# Minibinder interface review: a BACON domain-containing protein

The target is a BACON domain-containing protein from Hymenobacteraceae.

Target sequence: MRKILPLLALVTFVLFSACEDDPEEHQVRYEFTSDKADQYRMDYAITSNSESTETVNGTTWSKTVSIPDEEGVGNPTIAAVTVYPPATWVNTPTSAKIKLTIYVDGAVATSRDATLTGSDFNLGIRELASF

Starting binder: QSAKELLKEYKKLKKSGADVKESIRVLLQILRELKKKKEDDDDEDDEDKEIKKEVLEIIRDMPPEDYLLLMQMIKEDKKEQQQ

Computed backbone of the complex, before any changes:
Amino acid sequence: MRKILPLLALVTFVLFSACEDDPEEHQVRYEFTSDKADQYRMDYAITSNSESTETVNGTTWSKTVSIPDEEGVGNPTIAAVTVYPPATWVNTPTSAKIKLTIYVDGAVATSRDATLTGSDFNLGIRELASF
Amino acid sequence: QSAKELLKEYKKLKKSGADVKESIRVLLQILRELKKKKEDDDDEDDEDKEIKKEVLEIIRDMPPEDYLLLMQMIKEDKKEQQQ
């Protein structure tokens, strides 16, 4: 019985280590900051092929989602976030300095500084990471 | 075929005015080759990092309709691999 316990503990440790090397889901956090309080629209990926939308009223926004790894050999997993200015900026000189950041599993995957203007109303400003 | 060779292929397709779906397929293949190489070697060299950055910037700047098509193609690839 004593000799079986050391072997079982070794096998258990190896199995737990293998399971943790390639998680099936990733914790993704999107962050948005602006130097101008306004009503922004955020589109953000909840999987590699679907998005959700939220309205921001203020200067900051964040959202944490679990994005599943894409099934299949080598398929990319993609996280993306897009910010749109309110319609009231269109045809005005209004602008804001913004930052979009994507964290994957607690580490910064990418960060983008930009100037958001009314000309971004249709396409927005996007940032994305692949993992 | 290497990620560098695929990126050259993408640029040729874009210059010739090839179908958007085919261009997106090549971009996705670059990302697949880079991910596979990282998983096999557990390392990315500087050239691979620069190629990945260029590809992600291309995808980042896509019009919404092309980006939506890219997402649909990922979904289709997943379905085919499950068969």
């Amino acid at each position: 019985m004593r000799k079986i316990l050391p072997l079982l503990a070794l096998v258990t440790f190896v199995l737990f280590s293998a399971c943790e090397d390639d998680p099936e889901e990733h914790q993704v956090r999107y962050e948005f900051t602006s130097d101008k309080a306004d009503q922004y629209r955020m589109d953000y990926a909840i999987t590699s092929n679907s998005e959700s939308t939220e309205t921001v009223n203020g200067t900051t926004w964040s959202k944490t989602v679990s994005i599943p790894d894409e099934e299949g050999v080598g398929n990319p997993t993609i996280a993306a976030v897009t910010v749109y200015p309110p319609a009231t900026w269109v045809n005005t000189p209004t602008s804001a300095k913004i930052k979009l950041t994507i964290y994957v599993d607690g580490a910064v995957a990418t960060s983008r500084d930009a100037t958001l203007t009314g000309s971004d109303f249709n396409l927005g400003i996007r940032e994305l990471a692949s993992f | 075929q290497s990620a560098k060779e695929l990126l050259k292929e993408y640029k040729k397709l874009k210059k010739s005015g090839a179908d958007v779906k085919e261009s997106i397929r090549v971009l996705l293949q670059i990302l697949r080759e880079l991910k596979k190489k990282k998983e096999d070697d557990d390392d990315e060299d500087d050239e691979d990092k620069e190629i990945k950055k260029e590809v992600l910037e291309i995808i980042r700047d896509m019009p919404p309709e092309d980006y939506l098509l890219l997402m649909q193609m990922i979904k289709e690839d997943k379905k085919e691999q499950q068969q």

All structures and binding outcomes here are computed predictions, not measurements.

## Helix 4 and the strand around target R126

Trial 1 makes the binder swaps K75N and Q81S. K75 rests against target N49, and Q81 hydrogen-bonds to target N75. The pair is predicted to be harmless, with no gain, so the starting design remains the parent. The asparagine adds a hydrogen bond to target N49 while the serine trades one for contact with target V73, which may even out.

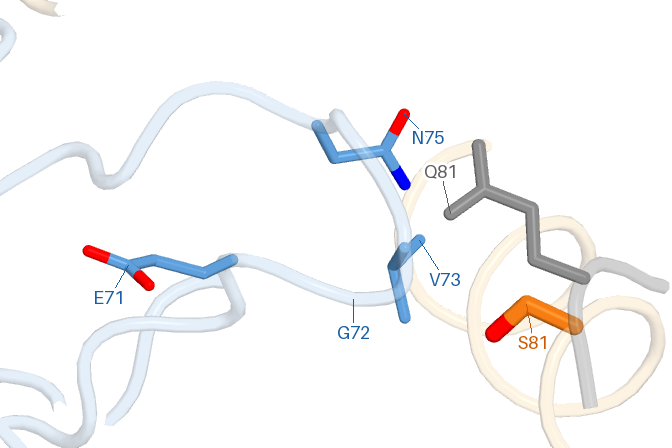
Q81S beside target E71, G72, V73 and N75, with the old side chain gray, the new one orange and target residues blue. Throughout, dashed lines are the polar contacts of just the one model drawn; some don't hold up in repeat predictions, and the text doesn't count them.

Trial 2 combines L56F, R60M and Y67G. L56 lies on target L128 and S130, R60 spans target R112 and R126 through L128, and Y67 leans on target R126. The variant ranks far worse and is dropped. It cannot be placed reliably, so no single swap can be blamed.

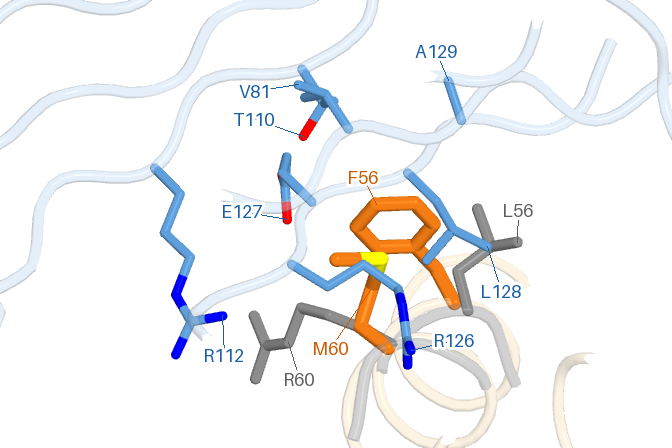
R60M and L56F, laid onto the parent's pose, near target R112, R126 and L128.

Trial 3 makes Y67K alone, replacing the ring against target R126. This is predicted to be very harmful. The lysine forms a salt bridge with target E51, but probably pays more for losing the ring and bringing a positive charge near target R126.

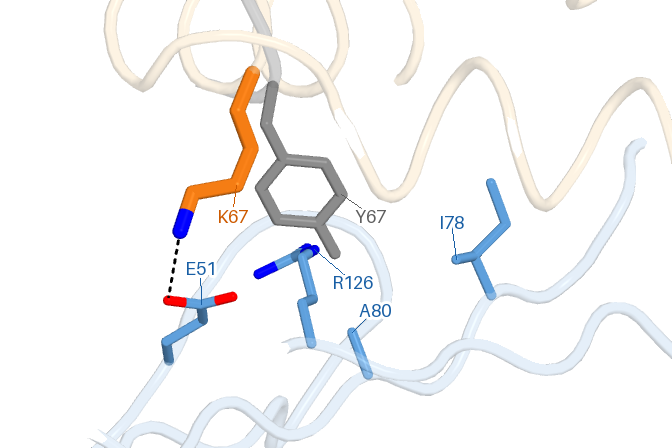
Y67K among target E51, I78, A80 and R126.

## The target loop from E70 to P76

Trial 4 pairs L31F with K35F. L31 touches target P76, while K35 meets target G74 and hydrogen-bonds to the backbone of target N75. The result ranks far worse. F31 keeps its contact, but F35 only grazes the loop, and binder K52 loses its bond to target S130. The missing backbone bonds are a plausible cause.

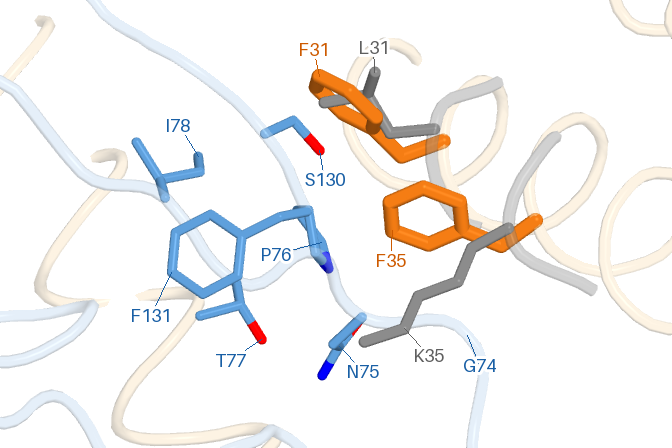
K35F and L31F near target G74, N75, P76 and S130.

In trial 5, D61E changes a residue that only brushes target R112, and Q81K replaces a hydrogen-bond partner of target N75. The design ranks worse. The lysine keeps that bond and binder R60 gains a salt bridge with target E127, so the contacts do not explain the decline.

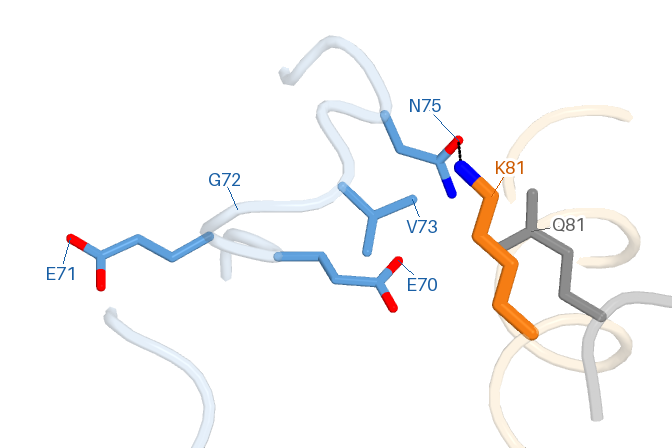
Q81K beside target E70, E71, V73 and N75.

Trial 6 tests I74H, where the isoleucine makes only faint contact with target S48, E70 and I78. The swap is predicted to be helpful, and this design becomes the parent. Histidine sits against target P76 and hydrogen-bonds to its backbone, which isoleucine's side chain cannot do. Binder K36 and E39 also reach target G74, suggesting a better-seated loop.

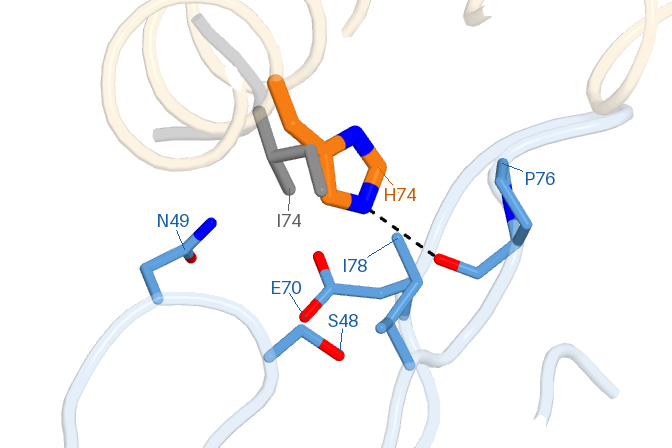
I74H among target S48, N49, E70, P76 and I78.

## Contacts on either side of the site

Trial 7 brings together I59L, R60L and Y67H. I59 and R60 both hydrogen-bond through their backbones to target R126, with side chains against target L128, and Y67 also touches target R126. The combination is predicted to be very harmful. No dependable binding arrangement emerges, leaving each swap's role unclear.

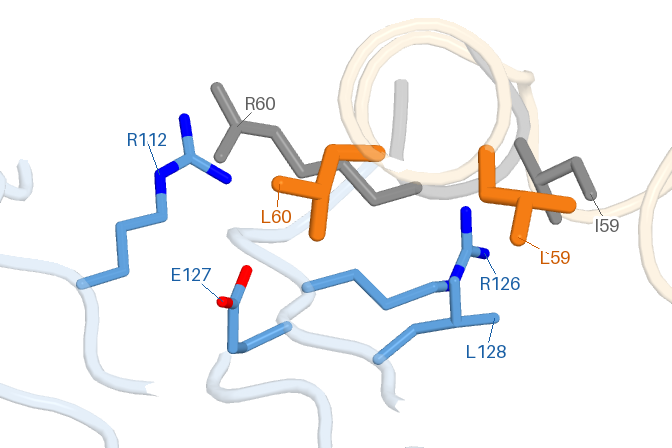
R60L and I59L, laid onto the parent's pose, near target R112, R126, E127 and L128.

Trial 8 makes Q72K, H74V and K78E. Q72 has no lasting contact, H74 holds the backbone of target P76, and K78 forms a salt bridge with target E70. This ranks far worse. K72 stays off the target, valine loses the backbone bond, and E78 bonds to target N49 but puts a negative charge beside target E70. Either of the last two swaps could be responsible.

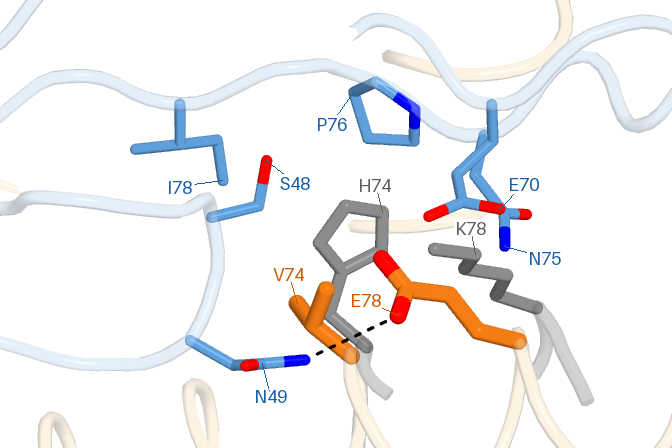
H74V and K78E near target N49, E70 and P76.

Trial 9 tries E39D and Q82R. E39 hydrogen-bonds to the backbone of target G74, and Q82 skims target E71. The ranking hardly moves, and the parent stays. Both new residues repeat the old contacts, which probably explains the tie, although binder K35 loses its bond to target N75.

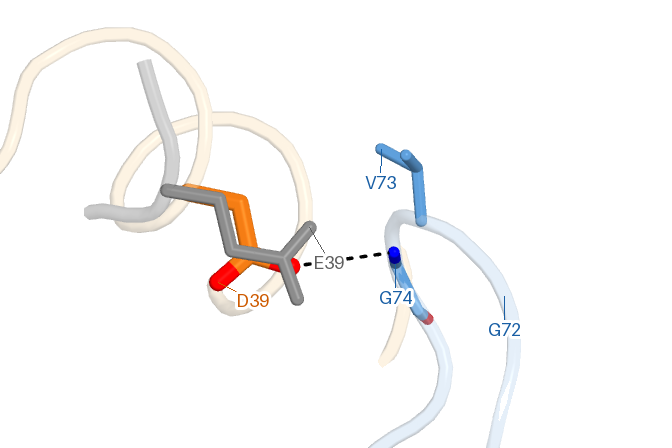
E39D beside target G72, V73 and G74.

Trial 10 combines K52F, P63T and Y67F. K52 hydrogen-bonds to the backbone of target S130, P63 hardly reaches target L123, and Y67 rests on target R126. The design ranks better and takes over as parent. F52 touches target S130 without the bond, T63 meets target L123, and F67 extends to target E51 and A80. Binder M71 also gains target S48 and S50. Broader packing may be the reason, but the credit belongs to the set.

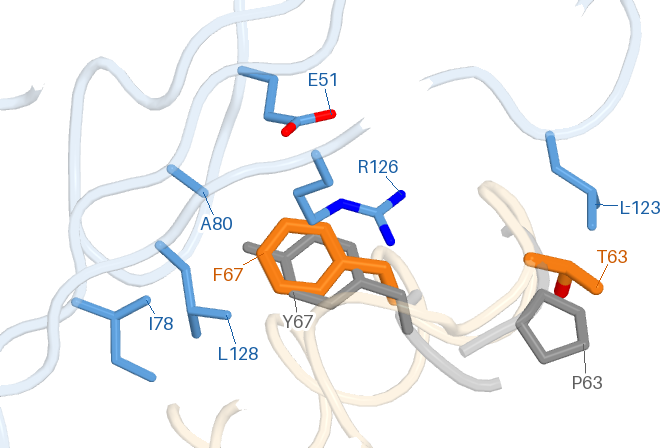
Y67F and P63T near target E51, A80, L123 and R126.

Trial 11 pairs L68F with H74M. L68 contacts target E51, while H74 lies against target P76 and I78 and bonds to the proline's backbone. Together they are predicted to be harmful. F68 loses touch with the target, methionine keeps the packing without the bond, and binder M71 loses its backbone bond to target N49. This fits a need for a polar partner at binder position 74, without isolating it.

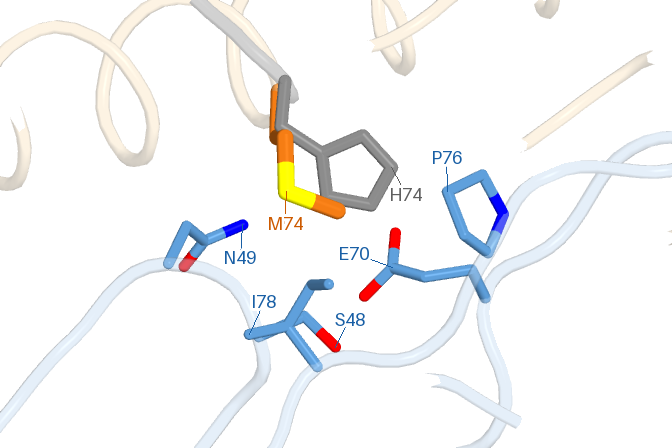
H74M among target S48, N49, E70, P76 and I78.

## Helix 3 beside target R112

Trial 12 makes only R60W. The arginine lies across target R112, R126 and E127, despite sharing a charge with the first two. The swap ranks worse. Tryptophan hydrogen-bonds to target E127 and the backbone of target R126, but binder R32, K35 and Q81 lose contacts with the distant loop. The bulky ring may shift the whole binder.

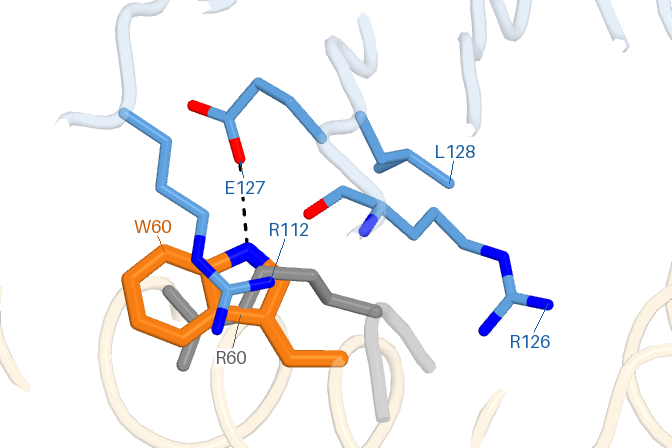
R60W beside target R112, R126, E127 and L128.

Trial 13 combines L56F, replacing a leucine on target L128, with R60E, reversing the charge beside target R112. The pair is predicted to be harmful. F56 spreads to target A129 and S130, while binder F52 loses that serine. E60 gains a salt bridge with target R112 but sits near the negative target E127, so it may just exchange one repulsion for another.

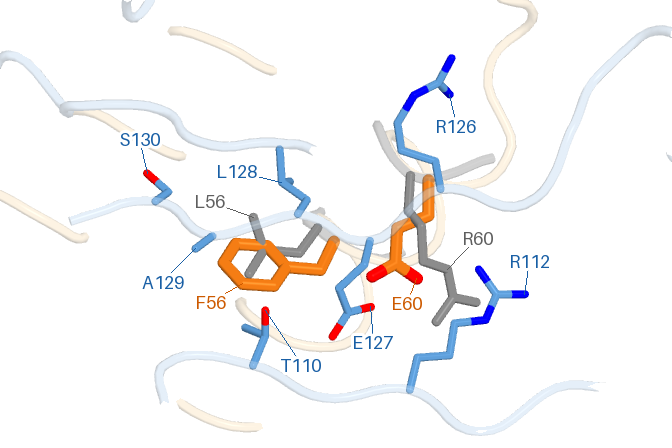
R60E and L56F near target R112, E127, L128 and S130.

## Helix 4 and its neighbours

Trial 14 makes M73T and D77M, at positions with no sustained target contact. It ranks better, and both swaps pass into the new parent. Neither new residue engages the target, though binder H74 now touches target E70. The contacts offer little explanation, and an indirect effect on helix 4 is possible.

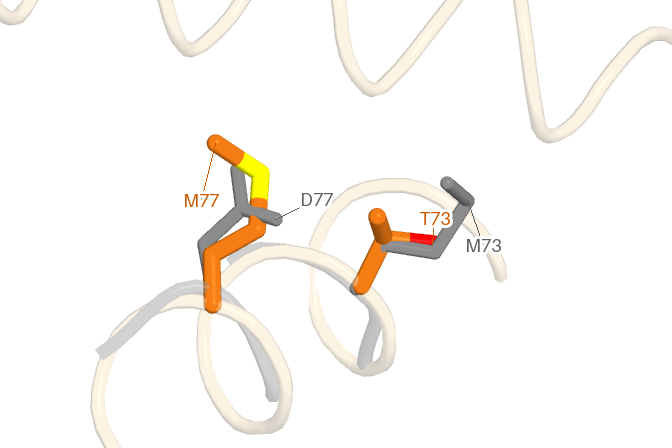
M73T and D77M, with no target residue close enough to draw.

Trial 15 is the reversal F67Y, on a ring that touches target E51, A80, R126 and L128. It is predicted to be harmless, and the parent is kept. Tyrosine retains all but target L128. Either ring appears to fit, so Y67F alone is unlikely to explain trial 10.

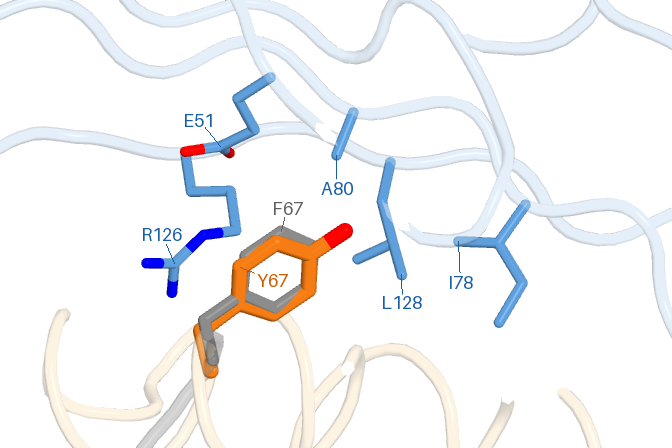
F67Y among target E51, I78, A80, R126 and L128.

Trial 16 tries L56M, K75Q and Q81Y, whose original residues touch target L128, N49, and V73 with N75, respectively. The variant ranks level with the parent and is not adopted. M56 adds target A129 and S130, Q75 stays on target N49, and Y81 gives up the glutamine's hydrogen bonds. Gains and losses may cancel.

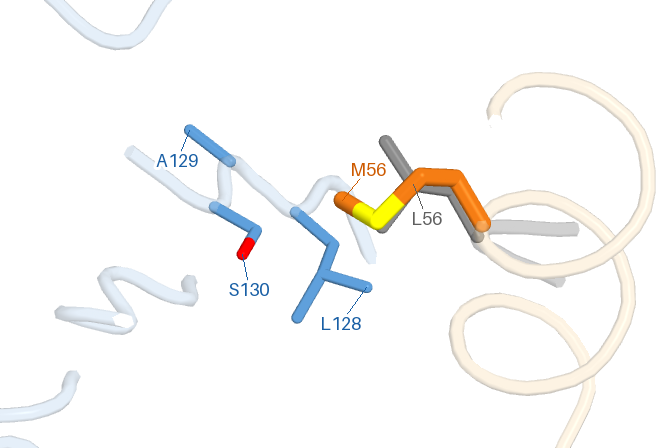
L56M beside target L128, A129 and S130.

Trial 17 tests K35R, where the lysine hydrogen-bonds to the backbones of target N75 and F131. The prediction is neutral, leaving the parent in place. Arginine preserves both bonds, suggesting that either long, positive donor serves.

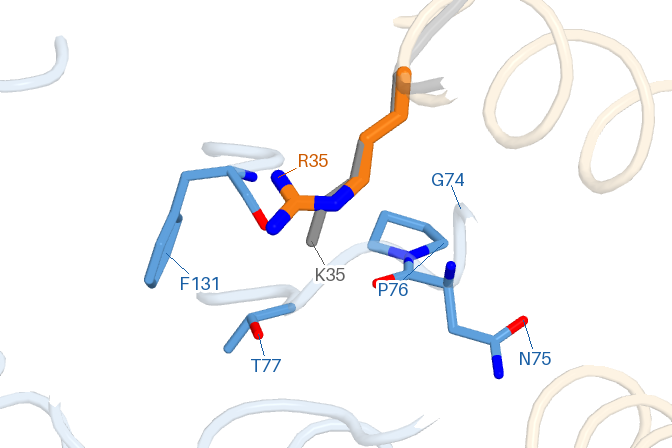
K35R near target G74, N75 and F131.

Trial 18 combines Q29L, D42E and M71L. Only M71 engages the target, covering its N49, S50 and E51 and bonding through its backbone to the asparagine. The set is predicted to be harmless but no improvement, and is left behind. Leucine keeps these contacts and adds target I78, apparently filling the same role, while the other two remain away from the target.

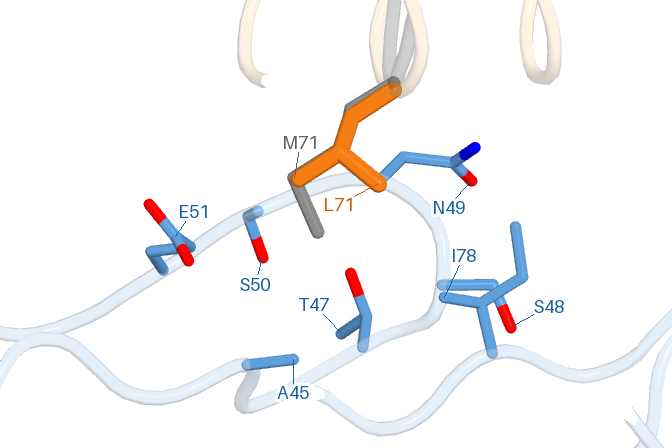
M71L near target N49, S50, E51 and I78.

Trial 19 makes L28V, R60Q and F67W. L28 grazes target I78, R60 lies on target R112 and R126, and F67 sits among target E51, A80, R126 and L128. The design ranks far worse. Q60 hydrogen-bonds to target R112 and E127, and W67 to target E51, but V28 falls out of reach and binder L31 loses target P76. Altered packing may outweigh the new bonds.

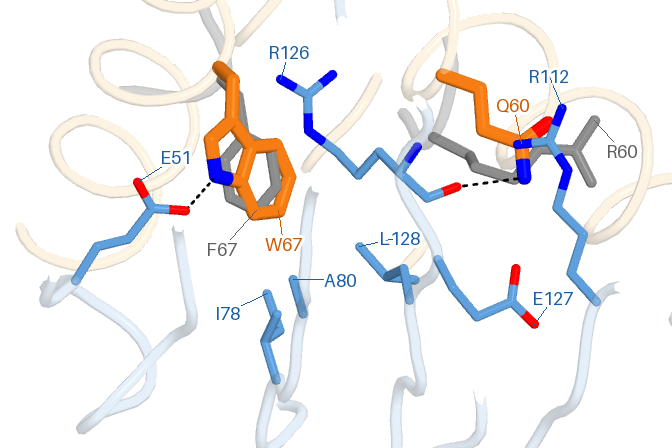
F67W and R60Q near target E51, R112, R126 and E127.

## What this target wants from a binder

The best design comes from trial 14 and carries K52F, P63T, Y67F, M73T, I74H and D77M. It ranks far better than the start, with a confidently predicted interface.

Final binder: QSAKELLKEYKKLKKSGADVKESIRVLLQILRELKKKKEDDDDEDDEDKEIFKEVLEIIRDMTPEDFLLLMQTHKEMKKEQQQ

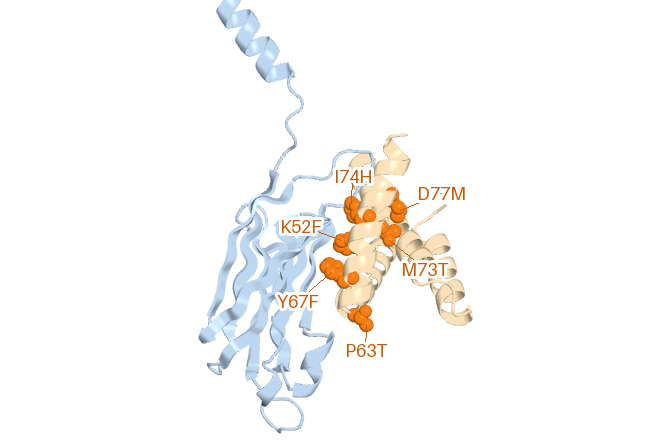
The final complex, with the target pale blue, the binder pale orange and the changed side chains as orange spheres.

Along the target's R126 strand, the predictions favor backbone hydrogen bonds from binder positions 59, 60 and 62, with hydrophobic side chains at 56 and 59 against target L128. Binder position 67 suits phenylalanine or tyrosine, and lysine is strongly disfavored. Binder R60 is best kept despite the nearby like charge: every variant replacing it ranks worse, though only tryptophan is tested alone.

At the target's E70 to P76 loop, they favor histidine at binder position 74 and lysine or arginine at 35, both bonding to target backbone. Binder K78 opposite target E70 and L31 on target P76 are worth keeping, on evidence from combined swaps only. Methionine or leucine at binder position 71 covers target N49 through E51, while positions 75 and 81 appear more tolerant.

The predictions argue against trading the backbone-binding side chains at 35 and 74 for hydrophobic ones, and against trusting a new salt bridge or hydrogen bond when it costs packing elsewhere.